# Side-chain replacements in a minibinder against the terminase small subunit

The target is the terminase small subunit.

Target sequence: MSNKEREIAGLEHRIEAAKGAIAHAEDVRKLLGNKLFRDVILQKFCVEHCARYVQESGDPLLSAENRADALNMAQAAGHLRRWLDLAIRMGESEAGLLPSIQEELDTVRAEPEDDEE

Starting binder sequence: SRRRRRRRVRRILRKQADLTAQQLSEELPESASPETREQFDYFLDELYDLFDDFIDDAVDNEDDPGFFDRVPRKFRLIFNLFFKFADKLLKFR

Co-folded model of the target and the binder:
Amino acid sequence: MSNKEREIAGLEHRIEAAKGAIAHAEDVRKLLGNKLFRDVILQKFCVEHCARYVQESGDPLLSAENRADALNMAQAAGHLRRWLDLAIRMGESEAGLLPSIQEELDTVRAEPEDDEE
Amino acid sequence: SRRRRRRRVRRILRKQADLTAQQLSEELPESASPETREQFDYFLDELYDLFDDFIDDAVDNEDDPGFFDRVPRKFRLIFNLFFKFADKLLKFR
């Protein structure tokens, strides 16, 4: 494989990865616009149940195992919210970068072939 | 050609770093105190230092065919760290 072919393949692969991140972010946006997702996951699990789990994590009437499980459940709410947020932000970053990657690919395709491999 | 490829890798990753810094700056509210703004500016300077180190490492490893696949994951990890820090700064509002 020539140096040119190798570089083209890398840029094409990078473009496909960017498109995947953009598509993933769009799927997350659709979830965030869905009423059931907002009501059941974002409100019930991430706010209401999370607050209950925090209280249970400090409840002396529960076993140490059940208190630890409650803390894990509360932390899961925070991790889920952050994971969703990061997916959106990464998709925005990749969408902003994609035209630049495409320009570099066009530039490489227009360059003379290197004989050194 | 190696020199051209290394320059391209650096351009692409630097652009991504700039876009990331812009996104973080947009999180800072207009109501932030001068102290919070100063801390955030120092934080952005550290962000650019880490990106420069990462870009230098990336350029040194540009021959790795899987390198470009790992770049978004590495930015995601750096991005998550800096959002956690920004969240702490915003609680001083």
């Amino acid at each position: 494989m020539s140096n040119k072919e190798r570089e083209i393949a890398g840029l094409e692969h990078r473009i496909e990865a960017a498109k995947g991140a953009i598509a993933h972010a769009e799927d997350v946006r659709k979830l965030l616009g869905n009423k059931l997702f907002r009501d059941v996951i974002l409100q019930k699990f991430c706010v209401e149940h999370c607050a209950r789990y925090v209280q249970e994590s400090g409840d002396p009437l529960l076993s140490a195992e059940n208190r630890a499980d409650a803390l894990n459940m509360a932390q899961a709410a925070g991790h889920l919210r952050r994971w969703l947020d990061l997916a959106i932000r990464m998709g925005e970053s990749e969408a902003g970068l994609l035209p630049s990657i495409q320009e570099e690919l066009d530039t490489v395709r227009a360059e003379p072939e290197d004989d050194e491999e | 050609s190696r020199r051209r490829r290394r320059r391209r890798v650096r351009r692409i990753l630097r652009k991504q770093a700039d876009l990331t810094a812009q996104q973080l700056s947009e999180e800072l509210p207009e109501s932030a105190s001068p102290e919070t703004r100063e801390q955030f500016d120092y934080f952005l300077d550290e962000l650019y230092d880490l990106f420069d180190d990462f870009i230098d490492d990336a350029v040194d490893n540009e021959d790795d065919p899987g390198f470009f696949d790992r770049v978004p994951r590495k930015f995601r990890l750096i991005f998550n760290l800096f959002f956690k820090f920004a969240d702490k700064l915003l609680k001083f509002r």

All structures and outcomes described here are computed, not measured, and real binding may differ.

## Trial 1: R4→F, L19→F and D69→N

Relative to the starting design, R4→F, L19→F and D69→N make the predicted interaction with the target weaker. In the binder's first helix, R4 originally forms salt bridges with target E111 and D114, while L19 rests against target G96 and L97. In the third helix, D69 hydrogen-bonds to target H13. Phenylalanine removes the charge at position 4 and adds bulk at 19, and either could be costly. The variant cannot be placed reliably on the target, so its contacts are unknown.

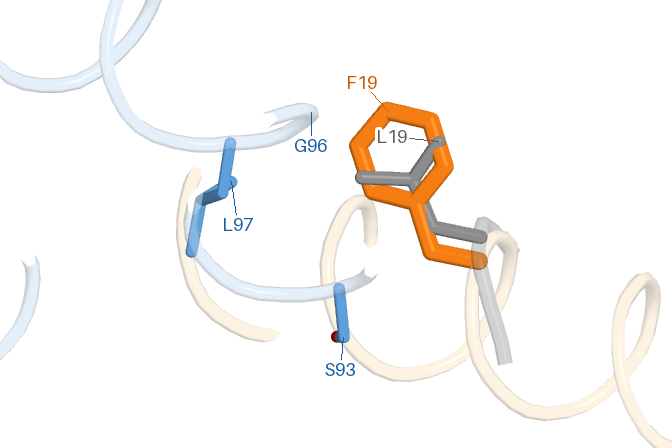
Binder L19→F near target S93, G96 and L97, with the old side chain in gray, the new one in orange and target residues in blue. Here and below, any dashes link polar atoms that lie close in one sampled model; the text follows the consensus of the predictions, so the two can differ.

## Trial 2: S1→T, Q16→N and N80→S

The variant carrying S1→T, Q16→N and N80→S seems, by prediction, to have much lower affinity than the starting design. Binder S1 only grazes the target, but Q16 hydrogen-bonds to target R14 and E94 and lies against L97, and binder N80 meets target L86. The shorter side chains at 16 and 80 may fall short of these partners, although no dependable model of the complex shows this.

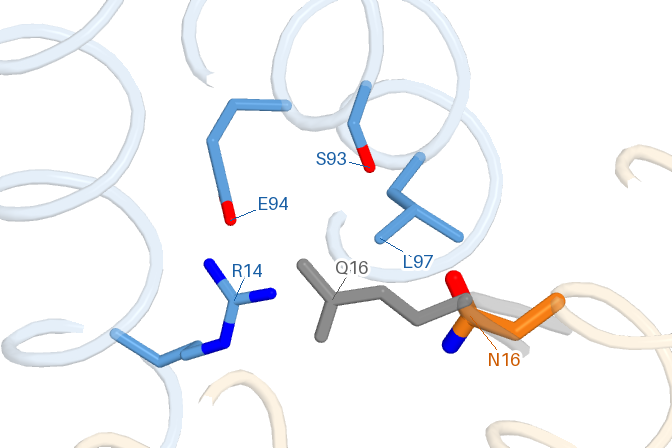
Binder Q16→N with target R14, S93, E94 and L97.

## Trial 3: Q23→V and F75→E

The prediction for Q23→V with F75→E is a large regression from the starting design. Valine cannot make the hydrogen bond that binder Q23 forms with target E92. Binder F75, in the third helix, has no consistent target contact, but glutamate trades its nonpolar ring for a charge. The variant's position is uncertain, and the two effects cannot be separated.

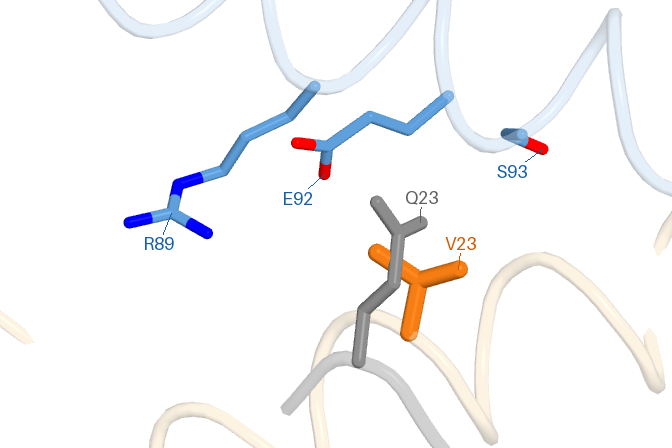
Binder Q23→V with target R89, E92 and S93.

## Trial 4: Q16→K and D69→N

After Q16→K and D69→N, the binder is expected to show a large loss in affinity. Lysine puts a positive charge where binder Q16 bonds to the positive target R14 as well as to E94. Asparagine removes the charge from the binder's partner for target H13. Repulsion from R14 is plausible, but no reliable arrangement emerges to support it.

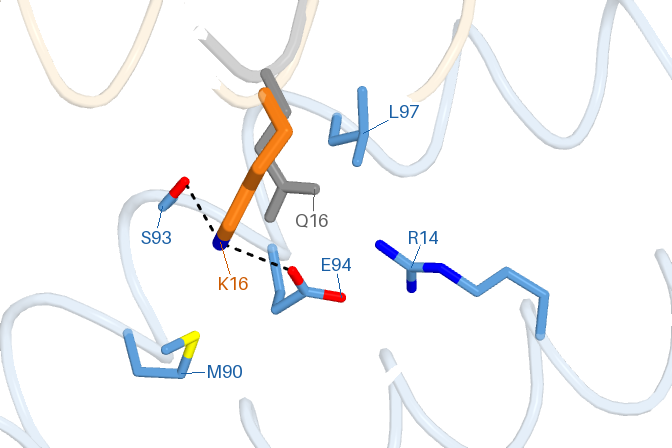
Binder Q16→K with target R14, M90, S93, E94 and L97.

## Trial 5: Q23→V and K84→T

Under Q23→V and K84→T, predicted affinity goes down. The binder again gives up the amide that bonds to target E92, while its K84 has no regular target partner to lose. The binding geometry is unresolved. Since threonine's branched side chain may also unsettle the binder's third helix, the decline cannot be assigned to valine alone.

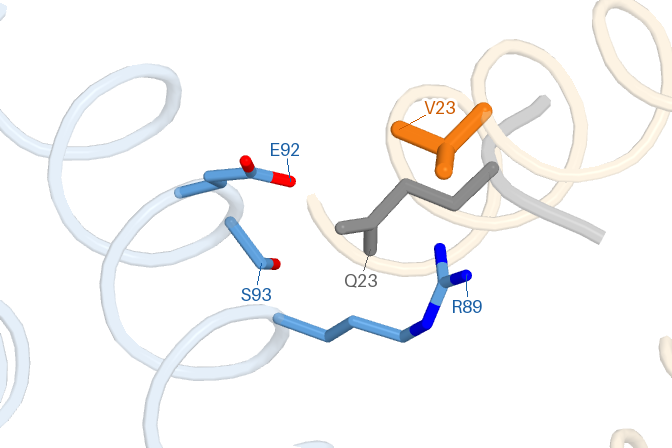
Binder Q23→V beside target R89, E92 and S93.

## Trial 6: R4→E, L19→K and Q23→N

With R4→E, L19→K and Q23→N in place, predicted binding falls sharply. Binder position 4 now carries the same charge as its former partners, target E111 and D114. Lysine brings a charge to the nonpolar patch at target G96 and L97, and asparagine shortens the reach toward target E92. Any of these could contribute, and the complex is too uncertain to distinguish them.

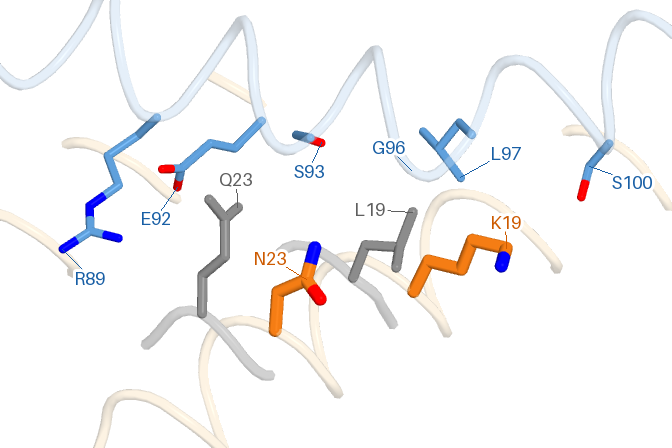
Binder L19→K and Q23→N with target R89, E92, S93, G96, L97 and S100.

## Trial 7: R8→L and K84→Y

Relative to the starting design, R8→L and K84→Y make the modelled interaction much weaker. Binder R8, in the first helix, forms salt bridges with target E7, E104 and E111 and also lies against V108. Leucine offers nonpolar surface but nothing for this acidic cluster. Because binder K84 has no lasting target contact, losing the arginine is the likelier cause, though the variant yields no trustworthy complex.

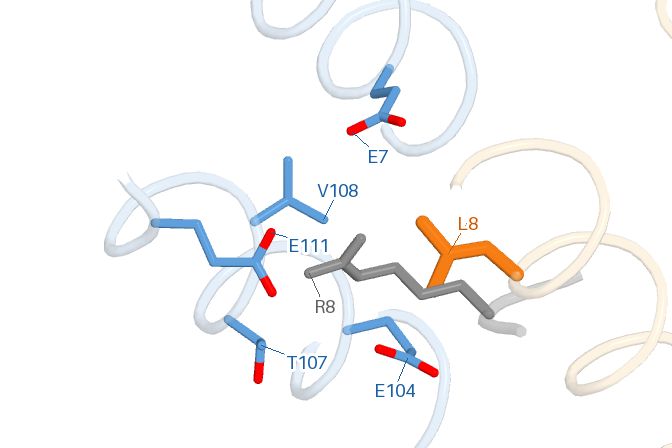
Binder R8→L with target E7, E104, T107, V108 and E111.

## Trial 8: E27→G, P72→K and R76→P

The computed affinity of the variant with E27→G, P72→K and R76→P appears much lower than that of the starting design. Glycine removes the salt bridge between binder E27 and target R89. Binder R76 originally lies against target M90, which P72 only brushes. Glycine and proline both tend to destabilize helices, so the binder's fold may suffer too. Its placement on the target remains undetermined.

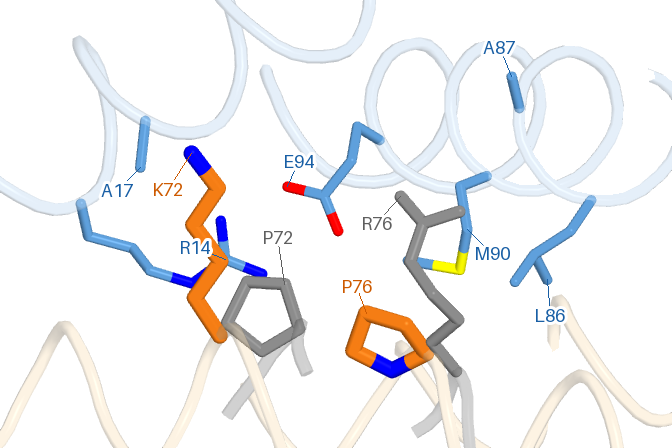
Binder R76→P and P72→K with target R14, A17, L86, A87, M90 and E94.

## Trial 9: R4→Q and R5→H

For R4→Q with R5→H, the computed result is a regression, and the starting design remains the best design so far. Binder R4 pairs with target E111 and D114, and R5 sits against target E7. Glutamine and a mostly neutral histidine reduce the positive charge facing these acids. That may explain the decline, but the new contacts cannot be established.

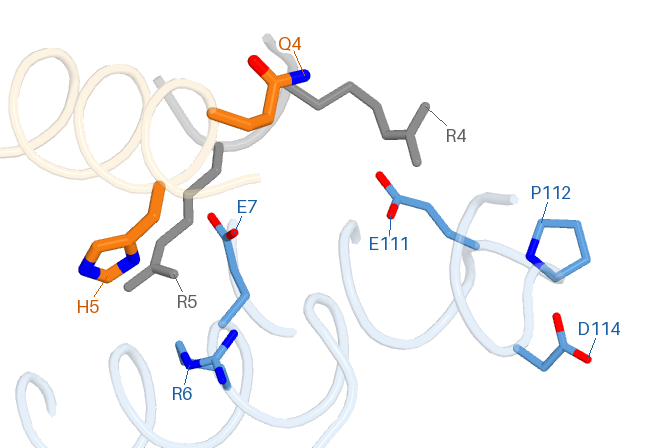
Binder R5→H and R4→Q with target R6, E7, E111, P112 and D114.

## Trial 10: F68→Y and P72→Y

After F68→Y and P72→Y, the binder is predicted to show a large gain in affinity over the starting design. Both positions lie in its third helix. F68 rests against target R14, whereas Y68 lies along target E7, G10 and L11 and hydrogen-bonds to E7, a bond that the added hydroxyl could supply. P72 only skims target M90, whereas Y72 covers target R14, A17 and E94.

The tyrosines probably fill underused surface, and removing proline may steady the helix, but neither replacement is tested alone. Binder D87 also gains a salt bridge to target R89. Binder Q16 loses its hydrogen bonds to target R14 and E94, so these appear dispensable here. Both replacements are carried forward.

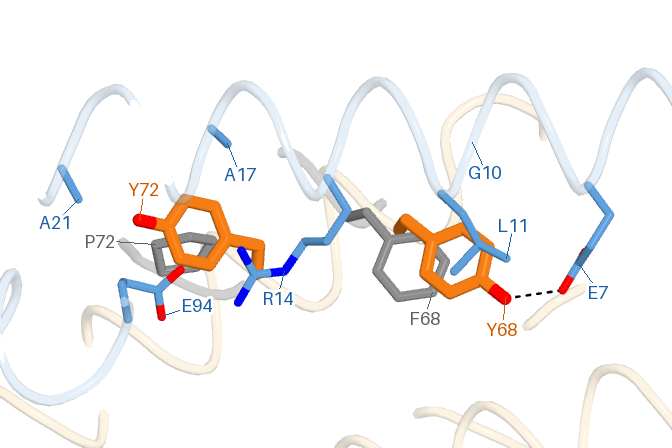
Binder F68→Y and P72→Y with target E7, G10, L11, R14, A17, A21 and E94.

## Trial 11: R4→K, R76→Y and F83→M

Under R4→K, R76→Y and F83→M, predicted affinity drops far below that of the best design so far. The salt bridge from binder position 4 moves from target E111 to D114. Binder Y76 and M83 keep their predecessors' contacts with target M90 and R89, respectively. Elsewhere, binder Q23 and D69 lose hydrogen bonds to the target R89 backbone and H13, and Y68 no longer packs against target E7. These scattered losses may outweigh a new salt bridge from binder R5 to target E7.

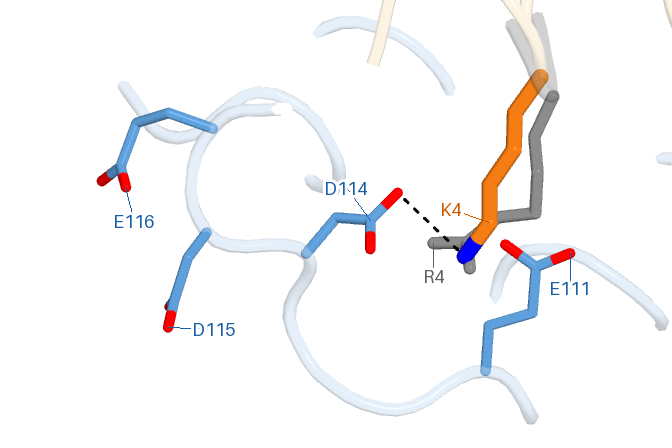
Binder R4→K with target E111, D114, D115 and E116.

## Trial 12: Q23→V, F75→Q and F79→L

With Q23→V, F75→Q and F79→L in place, computed binding falls. Binder V23 gives up hydrogen bonds to target E92 and the R89 backbone, leaving only a faint contact with R89. Binder Q75 stays against target M90 and adds a hydrogen bond to S93. Binder L79 keeps target R89 and M90 but trades S93 for L86. Meanwhile, binder Y68 loses target E7 and Y72 loses target A17, which suggests a poorer seating of the third helix.

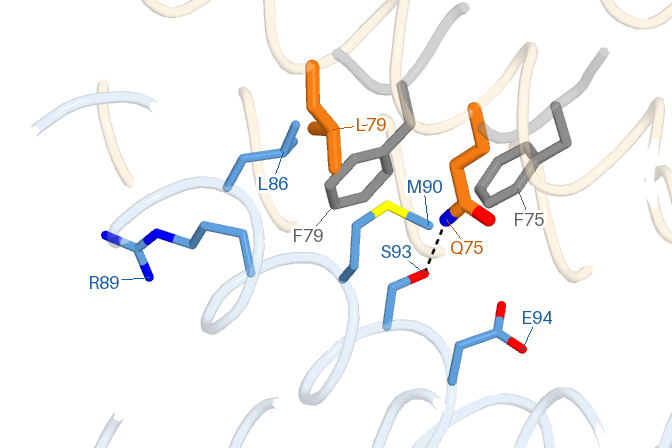
Binder F79→L and F75→Q with target L86, R89, M90, S93 and E94.

## Trial 13: R5→L and L19→V

Relative to the best design so far, R5→L and L19→V make the predicted interaction much weaker. Binder L5 still touches target E7 but cannot complement its charge. Binder V19 meets target S93 and G96, where leucine met G96 and L97. Binder Q16 regains its bond to target E94, while Y68 loses both packing and hydrogen bonding with target E7. That loss and valine's poor fit to helices may contribute, but the contacts do not clearly explain so large a decline.

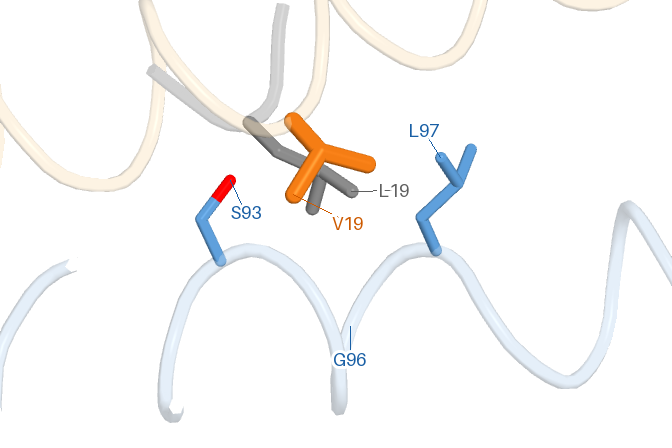
Binder L19→V with target S93, G96 and L97.

## Trial 14: R5→L, E27→L and R76→E

The variant with R5→L, E27→L and R76→E seems to have lower modelled affinity than the best design so far. Binder L5 and E76 stay in contact with target E7 and M90, respectively, but L27 cannot form glutamate's salt bridge and only grazes target R89. Binder Q23 loses its bond to target E92, and Y68 again parts from target E7. These losses plausibly outweigh a recovered bond between binder Q16 and target E94.

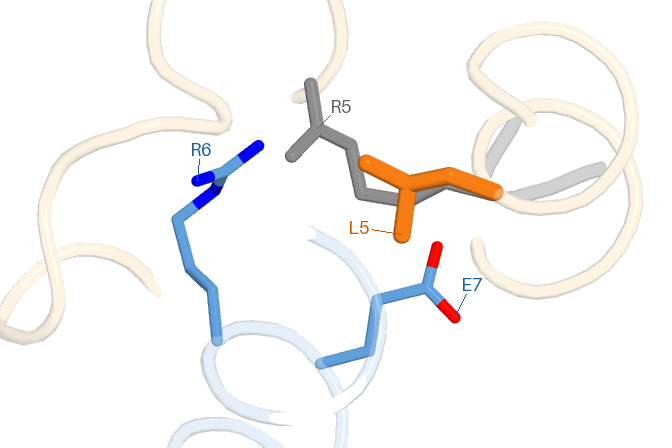
Binder R5→L with target R6 and E7.

## Trial 15: Q23→V, N80→V and F92→N

The modelled outcome of Q23→V, N80→V and F92→N is a large regression from the best design so far. Binder V23 exchanges glutamine's hydrogen bonds for packing against target R89, and V80 keeps asparagine's contact with target L86. Binder position 92, in a loop, has no persistent target contact before or after. Binder D87 gains a salt bridge to target R82, but the distant Y68 loses target E7 and L11. A shift of the third helix could account for this, though its cause is unclear.

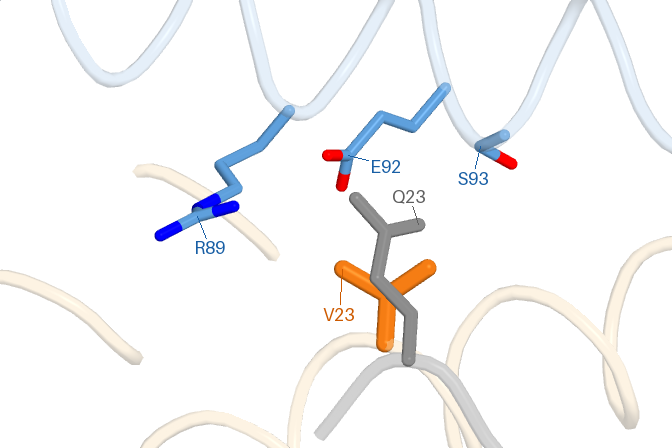
Binder Q23→V near target R89, E92 and S93.

## Trial 16: R4→H, I12→T and R76→F

After R4→H, I12→T and R76→F, the binder is expected to lose much of its affinity. Histidine is a poor substitute in the salt bridge from binder R4 to target E111. Threonine is smaller and more polar than binder I12, which lies against target L97 and E104. Phenylalanine could in principle suit target M90, the neighbor of binder R76. No convincing complex is obtained, so the individual effects are unknown.

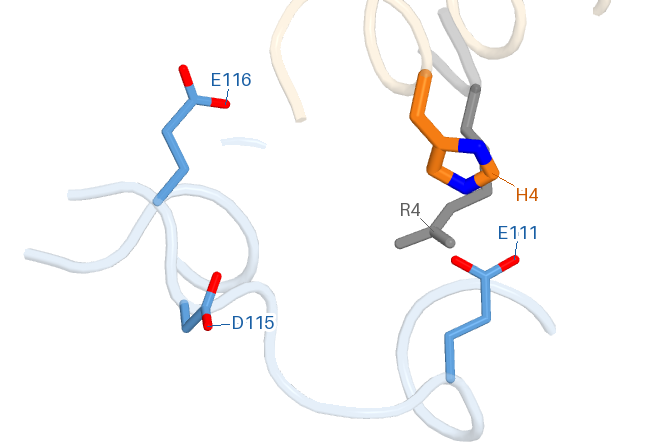
Binder R4→H with target E111, D115 and E116.

## Trial 17: L19→A, Q23→V and E26→K

Under L19→A, Q23→V and E26→K, predicted affinity goes up relative to the best design so far. All three lie in the binder's first helix. A19 contacts target S93 in place of G96 and L97. V23 gives up glutamine's hydrogen bonds but nestles against target R89, E92 and S93. K26 lightly touches target E92, offering an opposite charge where E26 had no regular contact. Binder K15 moves from target L97 to S100, and binder D69 loses its bond to target H13.

Every earlier variant containing Q23→V fares worse, so its value probably depends on its neighbors. Alanine, one turn away, may let the helix settle closer and bring valine into fuller contact, although no variant isolates this effect. All three replacements are carried forward.

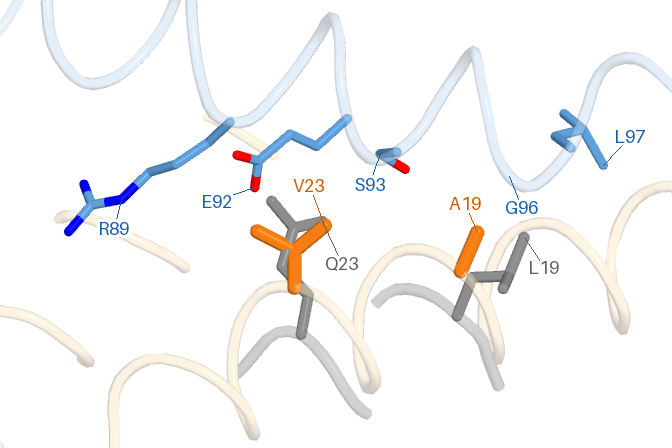
Binder Q23→V and L19→A with target R89, E92, S93, G96 and L97.

## Trial 18: Q16→A and F75→E

With Q16→A and F75→E in place, predicted binding falls far below that of the best design so far. Binder A16 keeps the contact with target L97. Binder F75 lies against target M90, whereas E75 forms a salt bridge with target R14 but sits close to the like-charged E94. Binder N80 also loses target R82 and L86, and D87 loses its salt bridge to target R89. Repulsion and lost nonpolar contact probably outweigh the new pairing. This fits the decline in trial 3, though F75→E is never tested alone.

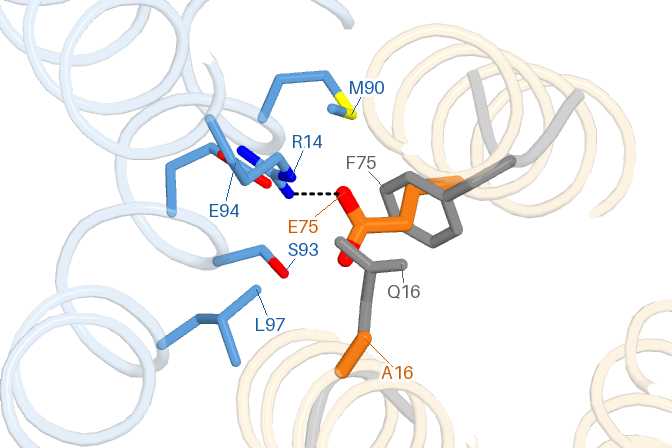
Binder F75→E and Q16→A with target R14, M90, S93, E94 and L97.

## The final design and what the target favors

The best design overall comes from trial 17 and combines L19→A, Q23→V, E26→K, F68→Y and P72→Y. Its interface is modelled with confidence, and it is predicted to bind much more strongly than the starting design.

Final binder sequence: SRRRRRRRVRRILRKQADATAQVLSKELPESASPETREQFDYFLDELYDLFDDFIDDAVDNEDDPGFYDRVYRKFRLIFNLFFKFADKLLKFR

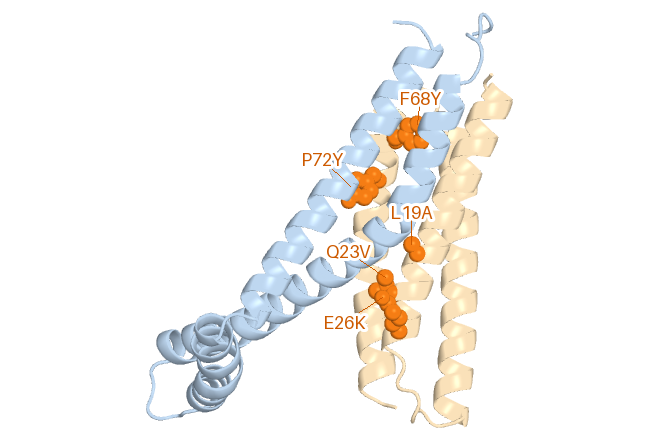
The whole final complex, with the target in pale blue, the binder in pale orange and side chains that differ from the start as orange spheres.

The predictions favor a binder that engages the target with two helices. Early in the first, arginines at 4, 5, 8 and 11 complement target E7, E104 and E111, and I12 adds packing against E104. Farther along, small nonpolar residues at 19 and 23 fit around target S93 when combined with lysine at 26. Acidic residues at binder positions 27 and 87 pair with target R89.

In the third helix, the predictions favor tyrosines at 68 and 72, covering the target surface from E7 to A17 and reaching E94. Contact between binder Y68 and target E7 diminishes in several of the poorer variants and appears worth preserving. Phenylalanines at binder positions 75, 79 and 83 supply nonpolar surface around target R89 and M90.

The predictions disfavor removing or reversing the positive charge early in the first helix, placing an acid at 75 near target E94, and introducing glycine or proline into the contacting helices. Because every trial combines replacements, these preferences are inferences about groups of residues more than rules for single positions.